Interviewer: What surface of the target does this binder cover?

Designer: A mostly helical patch, edged by loops and a strand, on a bacterial SnoaL-like domain-containing protein. The 64-residue minibinder meets it with two helices and nearby loops. Every structure and ranking here is a prediction from a modelled interface, with nothing measured.

Interviewer: The target sequence is: MTPAALVQQQLDAYNQRQLEPFLAVYADDVTVYRLPGSEPSLQGKAALGYFYATQRFTLPGLHAELVKRIELGNKVIDHERVSGVSEQPFEVAAVYEIVAGKIQTVWFLAAD

The starting binder is: NLKNFPELSLEEARMAVGMVLKAAKAAPKDREMYLEIVRMIIEHIREQGQDPGELEEMLKKFLQ

The predicted pose of the binder on its target:
Amino acid sequence: MTPAALVQQQLDAYNQRQLEPFLAVYADDVTVYRLPGSEPSLQGKAALGYFYATQRFTLPGLHAELVKRIELGNKVIDHERVSGVSEQPFEVAAVYEIVAGKIQTVWFLAAD
Amino acid sequence: NLKNFPELSLEEARMAVGMVLKAAKAAPKDREMYLEIVRMIIEHIREQGQDPGELEEMLKKFLQ
């Protein structure tokens, strides 16, 4: 499965608010950063699952529109427009690093 | 970790626990990780001063 296919699988699961298929493509020790912060915002699959189960998948209007994808070897960069979380949609760039067939690292850069 | 998260209502917690327990059934090899997530949700509710009793009953029934 290509890096883009793995990232697409978690995006599809996200848009269906399906926790198990969403988590299935992540490494057990996945690290998530919110740039420009240098400390992980989430560490490990359990923390990732906790965040999405409580802060995202409870939201019936949740939707992430893929605006553009850039594929760079073992990295995928998604520009997303996310609705259903805040009063107004927001945009984010998410960089995914794929290692050994799993998403190992995510860097988020939010538009202001 | 829980200190940085928004307030969690009992309704949201109930939905999240149900979702996580469904995931635990679907992926038995990850069951302990999903049970850890349920316990984190219960602790979040307790730390907010809300009664986690319904959530604890959901977990108890799952473990039977």
């Amino acid at each position: 499965m290509t890096p883009a296919a793995l990232v697409q699988q978690q995006l599809d699961a996200y848009n269906q608010r399906q926790l198990e298929p969403f988590l299935a493509v992540y490494a057990d020790d996945v690290t998530v950063y919110r740039l420009p912060g240098s400390e992980p915002s989430l560490q490990g699959k359990a923390a990732l699952g906790y965040f999405y189960a409580t802060q995202r998948f409870t939201l019936p209007g949740l939707h992430a529109e893929l605006v553009k994808r850039i594929e760079l070897g073992n990295k995928v960069i998604d520009h997303e427009r996310v609705s259903g979380v805040s009063e107004q949609p927001f945009e984010v760039a998410a960089v995914y690093e794929i290692v050994a067939g799993k998403i190992q690292t995510v860097w988020f850069l939010a538009a202001d | 970790n829980l200190k940085n998260f928004p307030e969690l209502s009992l309704e949201e917690a109930r939905m999240a626990v149900g979702m996580v327990l469904k995931a635990a059934k679907a992926a038995p090899k990850d069951r302990e990780m999903y049970l850890e997530i349920v316990r984190m949700i219960i602790e979040h509710i307790r730390e907010q001063g809300q009664d986690p009793g319904e959530l604890e009953e959901m977990l108890k029934k799952f473990l039977q």

How does a mutant combining L8E, M19Y and V20F fare?

Designer: Binder loop residue L8 rests on target T54. In helix 1, M19 touches target L19, A53 and F57, and V20 touches target L19. The mutant ranks far lower than the start, with no reliable pose. Added charge or aromatic bulk may spoil the packing, but their effects cannot be separated.

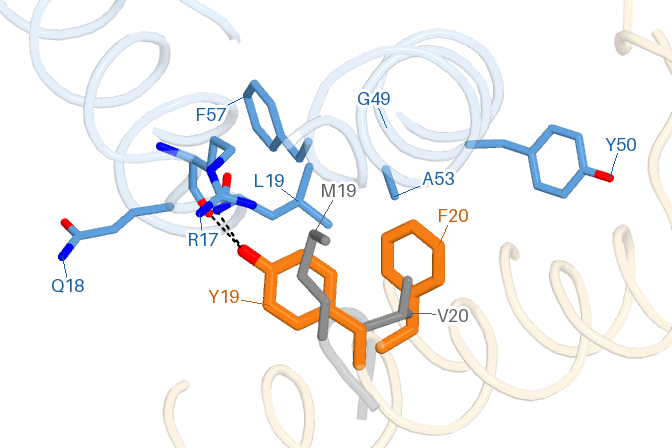
M19Y and V20F near target L19, A53 and F57, with old side chains gray, new ones orange and target residues blue. Each close-up shows one of several predicted models, with close polar atoms joined by dashes; the description keeps to bonds found in a majority of the models.

Interviewer: What about A23R?

Designer: A23, in binder helix 1, sits against target E20. Arginine ranks far lower, and the binder's placement becomes uncertain. Its charge complements glutamate, but the long side chain probably lacks room.

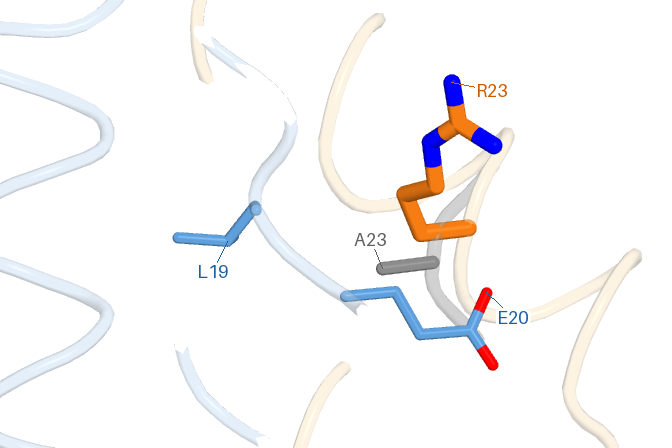
A23R beside target L19 and E20.

Interviewer: And A16L, V20Y and Y34W together?

Designer: Binder A16, in helix 1, meets target A53 and T54. V20 touches target L19, and Y34, in helix 2, covers target L19 and L23. The ranking drops sharply, and no convincing complex emerges. All three side chains grow, which suggests crowding.

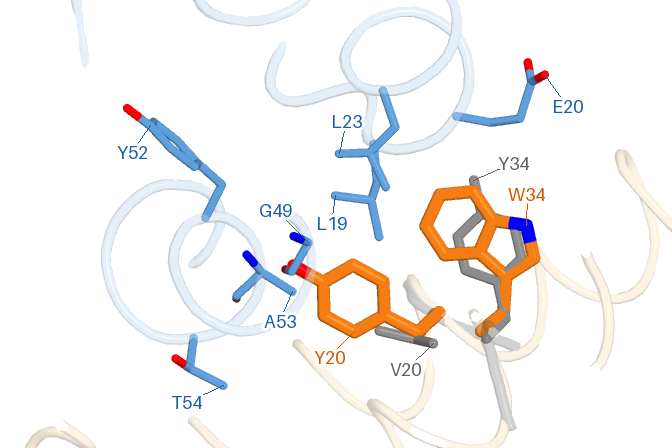
Y34W and V20Y laid onto the earlier design's pose, near target L19, L23 and A53.

Interviewer: What does H44W do?

Designer: H44, in binder helix 2, hydrogen-bonds to target Y50. This mutant ranks much lower and has no dependable pose. The larger ring may not fit beside that tyrosine.

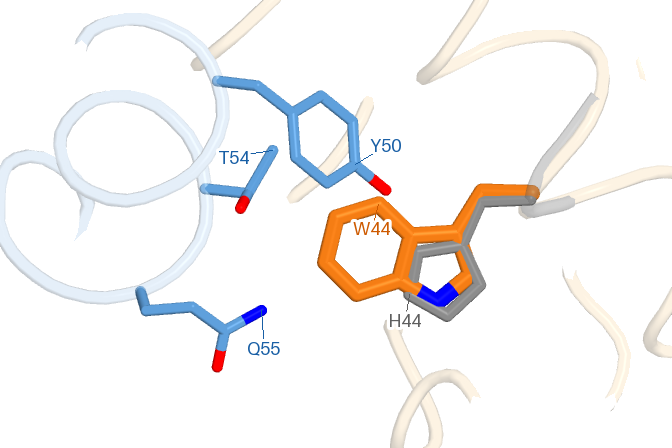
H44W overlaid on the earlier design's pose, near target Y50, T54 and Q55.

Interviewer: How about I37L?

Designer: Binder I37, in helix 2, lies against target A46, G49 and Y50. Leucine ranks far lower, leaving the complex unresolved. The size is unchanged, so the shallow surface over alanine and glycine probably suits isoleucine's particular branching.

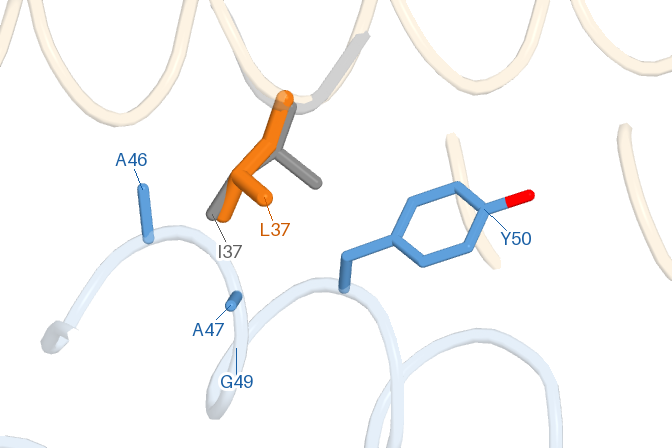
I37L laid onto the earlier design's pose, near target A46, G49 and Y50.

Interviewer: And Y34L?

Designer: It replaces the binder ring covering target L19 and L23. The mutant ranks far lower and cannot be placed reliably. Leucine is hydrophobic too, but likely lacks tyrosine's reach and flat face.

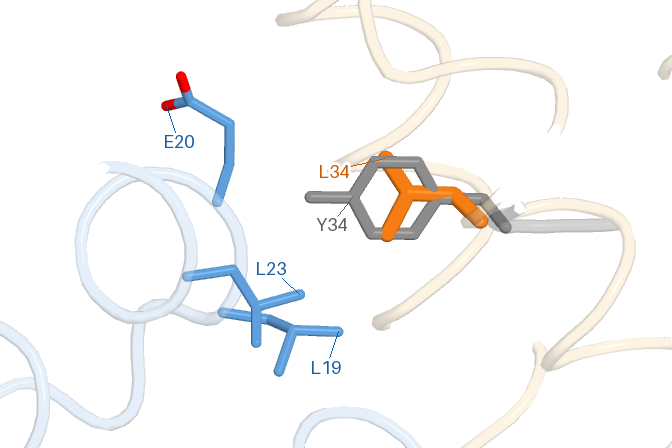
Y34L beside target L19, E20 and L23.

Interviewer: What happens with M33L?

Designer: M33, in binder helix 2, touches target K45 and A46. This mutant ranks far higher and becomes the running best. Leucine keeps both contacts, while binder E36 and M40 gain contact with target A46. A less flexible side chain may help this stretch of helix settle against the target.

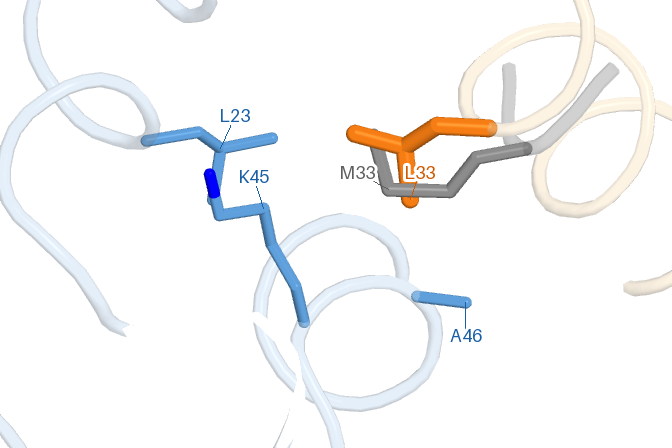
M33L beside target L23, K45 and A46.

Interviewer: With M33L carried forward, what does F5Y do?

Designer: Binder loop residue F5 nestles against target L42, Y50 and F51. The ranking is about level, so F5 stays. Tyrosine keeps only the target Y50 contact, suggesting that a ring against that residue is sufficient here.

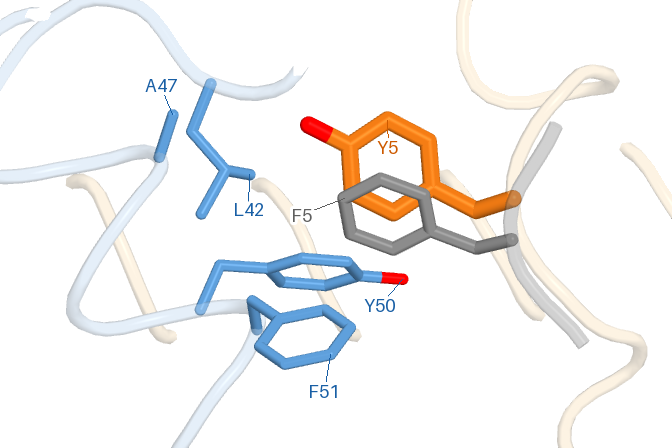
F5Y near target L42, Y50 and F51.

Interviewer: And L33V?

Designer: Binder L33 rests on target K45 and A46. Valine ranks lower. It touches the same residues, so the contacts do not explain the drop. Its shorter reach or poorer helix-forming tendency may matter.

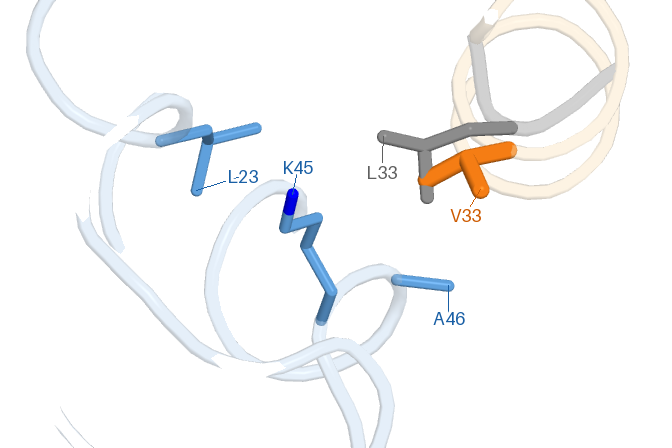
L33V beside target L23, K45 and A46.

Interviewer: How does H44K compare?

Designer: In the running best, binder H44 both leans on and hydrogen-bonds to target Y50. Lysine ranks higher and is carried forward. It lies against the tyrosine without the hydrogen bond, so a slim, flexible chain may fit better than either histidine or tryptophan.

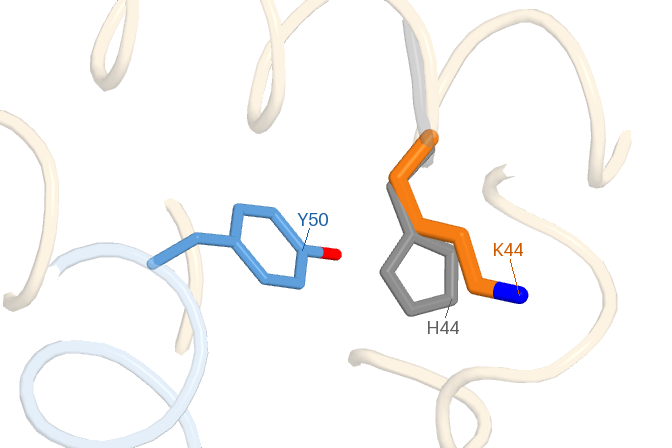
H44K beside target Y50.

Interviewer: What about F5N?

Designer: Binder F5 still touches target L42, Y50 and F51. With asparagine the design ranks far lower and has no trustworthy pose. A small polar group presumably cannot supply the packing that either aromatic ring offers.

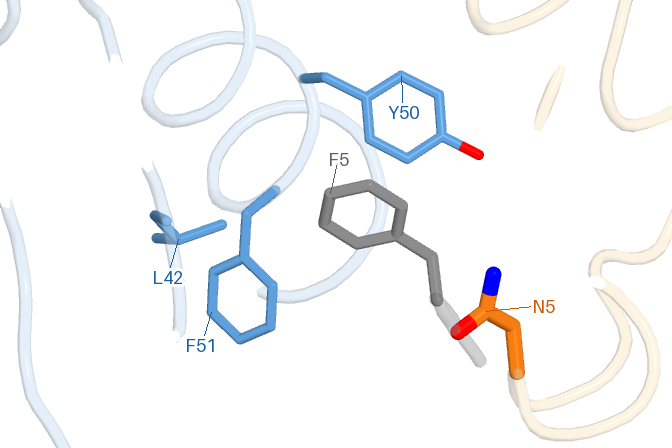
F5N overlaid on the earlier design's pose, near target L42, Y50 and F51.

Interviewer: And M19L?

Designer: Binder M19 reaches among target L19, A53 and F57. The mutant ranks much lower, with its placement uncertain. This hydrophobic niche may need methionine's long, unbranched shape.

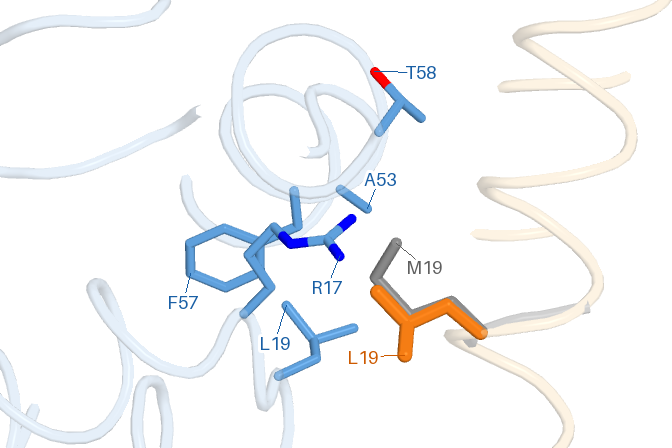
M19L laid onto the earlier design's pose, near target L19, A53 and F57.

Interviewer: What comes of combining M15L, Y34L and I37Q?

Designer: Binder M15, in helix 1, touches target T58. Y34 now covers target L19, E20 and L23, and I37 meets target A46, G49 and Y50. The combination ranks far lower, without a credible pose. Y34L alone does similar damage earlier and may suffice, so the other two cannot be judged.

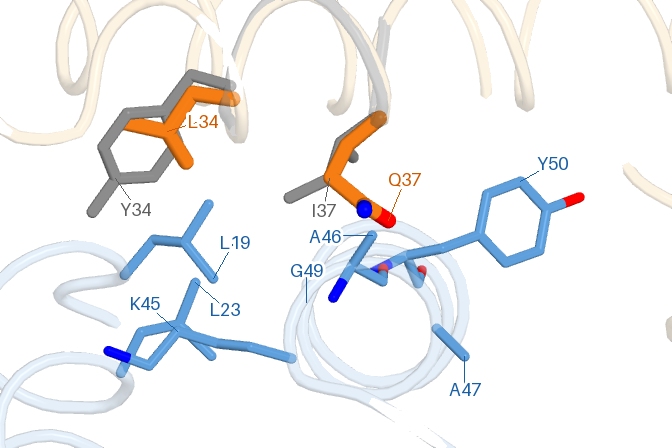
I37Q and Y34L overlaid on the earlier design's pose, near target L19, L23, A46 and Y50.

Interviewer: And L8I, E12P and A23I?

Designer: Binder L8 touches target T54, E12 in helix 1 grazes target T58, and A23 meets target L19 and E20. This mutant ranks lower. Those contacts persist, and binder P6 and M40 gain target F51 and A47, respectively. However, binder M19 and V20 lose target L19, and binder A27 loses target E20. Extra bulk at 23 or proline in the helix may shift helix 1, though neither is isolated.

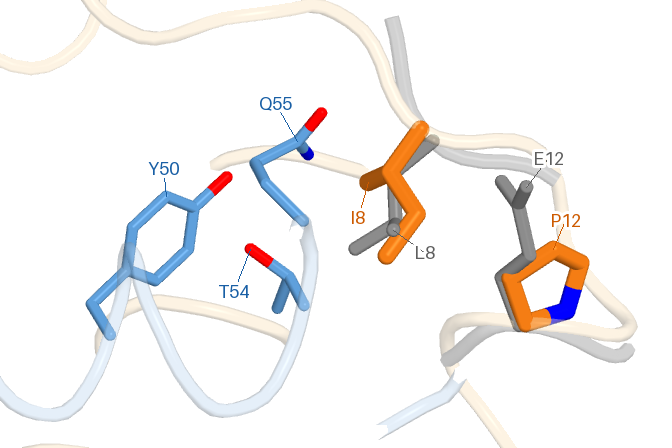
L8I and E12P near target Y50, T54 and Q55.

Interviewer: What about V20S, L33E and E47Q?

Designer: Binder V20 touches target L19, L33 touches target K45 and A46, and E47 in helix 2 has no consistent partner. The mutant ranks higher, and all three substitutions enter the running best. Binder S20 only brushes target L19 and A53, and Q47 still lacks a steady contact. Binder E33 lies against target K45 and forms a salt bridge with it, although the like-charged target D28 is close. That bridge plausibly helps, but no single substitution can take the credit.

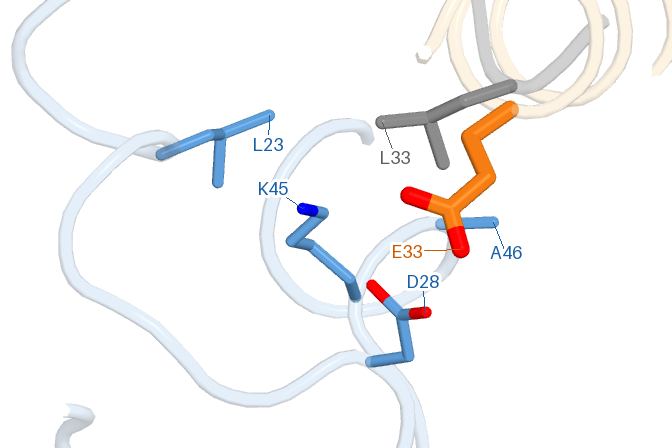
L33E near target D28, K45 and A46.

Interviewer: From there, what does E12R do?

Designer: Binder E12 makes only glancing contact with target T58. Arginine ranks about the same and is not kept. It rests more fully on the threonine, apparently to little effect.

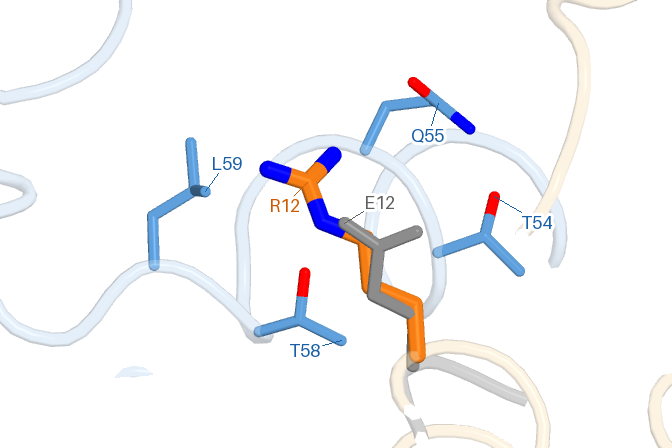
E12R near target T54, Q55, T58 and L59.

Interviewer: And E12D?

Designer: It shortens the same binder glutamate skimming target T58. The ranking is essentially unchanged, and E12 stays. Aspartate also settles against the threonine, so neither charge nor length seems decisive here.

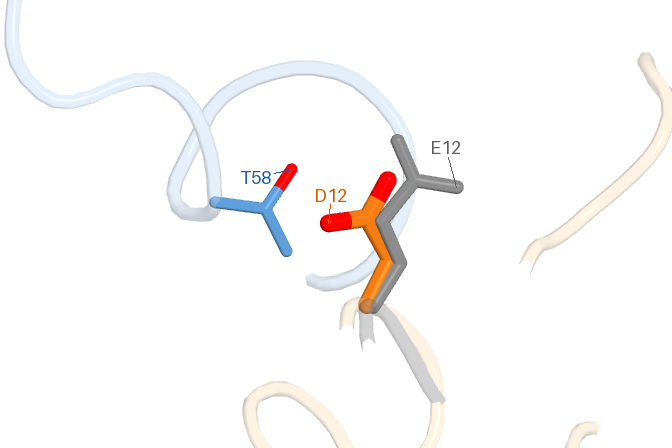
E12D beside target T58.

Interviewer: How does I41V fare?

Designer: I41, in binder helix 2, touches target Y50 and T54. The mutant ranks roughly level with the running best, which keeps isoleucine. Valine retains only target Y50, suggesting that the threonine contact from this position is dispensable.

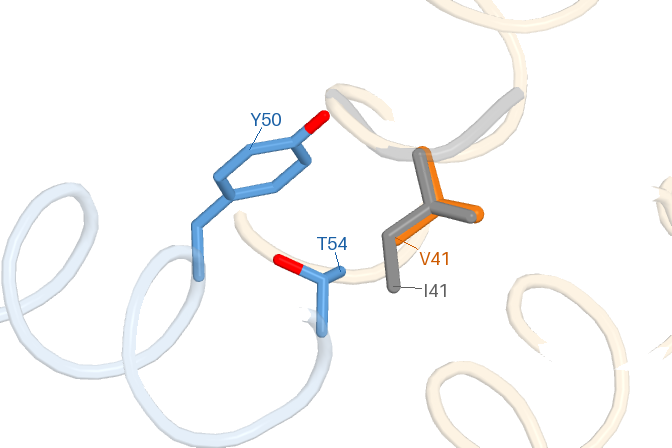
I41V beside target Y50 and T54.

Interviewer: And D30L?

Designer: Binder loop residue D30 forms a salt bridge with target K45. Leucine ranks far lower. It scarcely reaches the lysine, and binder E33 also loses its packing there. The aspartate's charge probably anchors this end of the interface.

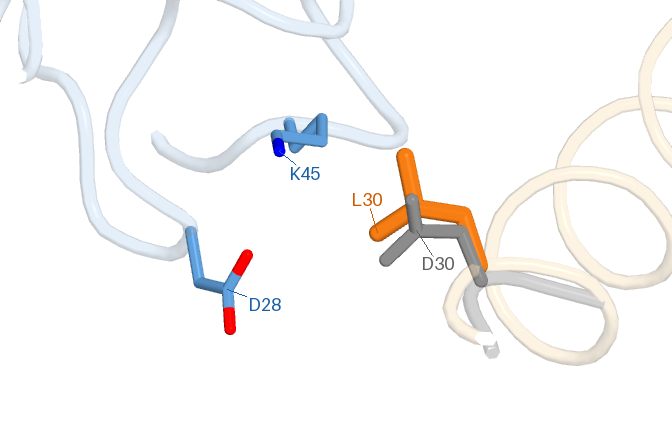
D30L near target D28 and K45.

Interviewer: Which design ranks highest overall?

Designer: The one carrying V20S, M33E by way of leucine, H44K and E47Q. It ranks far higher than the start, and its interface is predicted with confidence.

Its sequence is: NLKNFPELSLEEARMAVGMSLKAAKAAPKDREEYLEIVRMIIEKIRQQGQDPGELEEMLKKFLQ

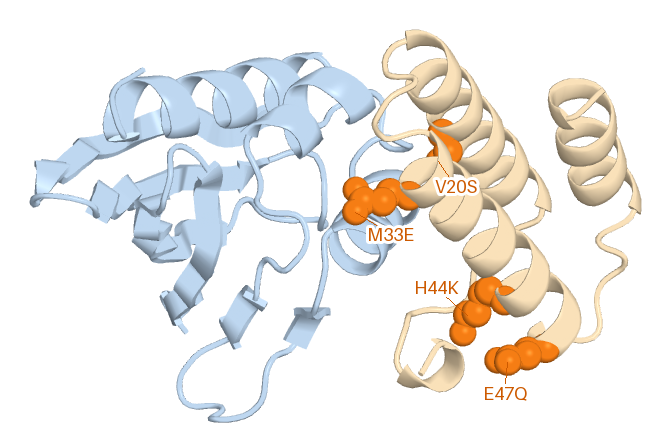
The whole final complex, with the target pale blue, the binder pale orange and side chains that differ from the start as orange spheres.

Interviewer: What does this target want from a binder?

Designer: The predictions favor closely fitted hydrophobic side chains: an aromatic ring at binder position 5 against target Y50, methionine at 19 among target L19, A53 and F57, tyrosine at 34 over target L19 and L23, and isoleucine at 37 over target A46, G49 and Y50.

Beside target K45, they favor aspartate at binder position 30. At 33, leucine outranks methionine and valine, while glutamate is supported only in combination. Lysine is preferred at binder position 44, although its contact with target Y50 does not persist in the final model. Binder position 12 tolerates either charge, and 41 tolerates valine.

On the binder, the predictions argue against leucine at 19, 30, 34 or 37, asparagine at 5, arginine at 23, tryptophan at 44, and enlarging several packed side chains at once. Across the hydrophobic patch, shape appears to matter as much as hydrophobicity.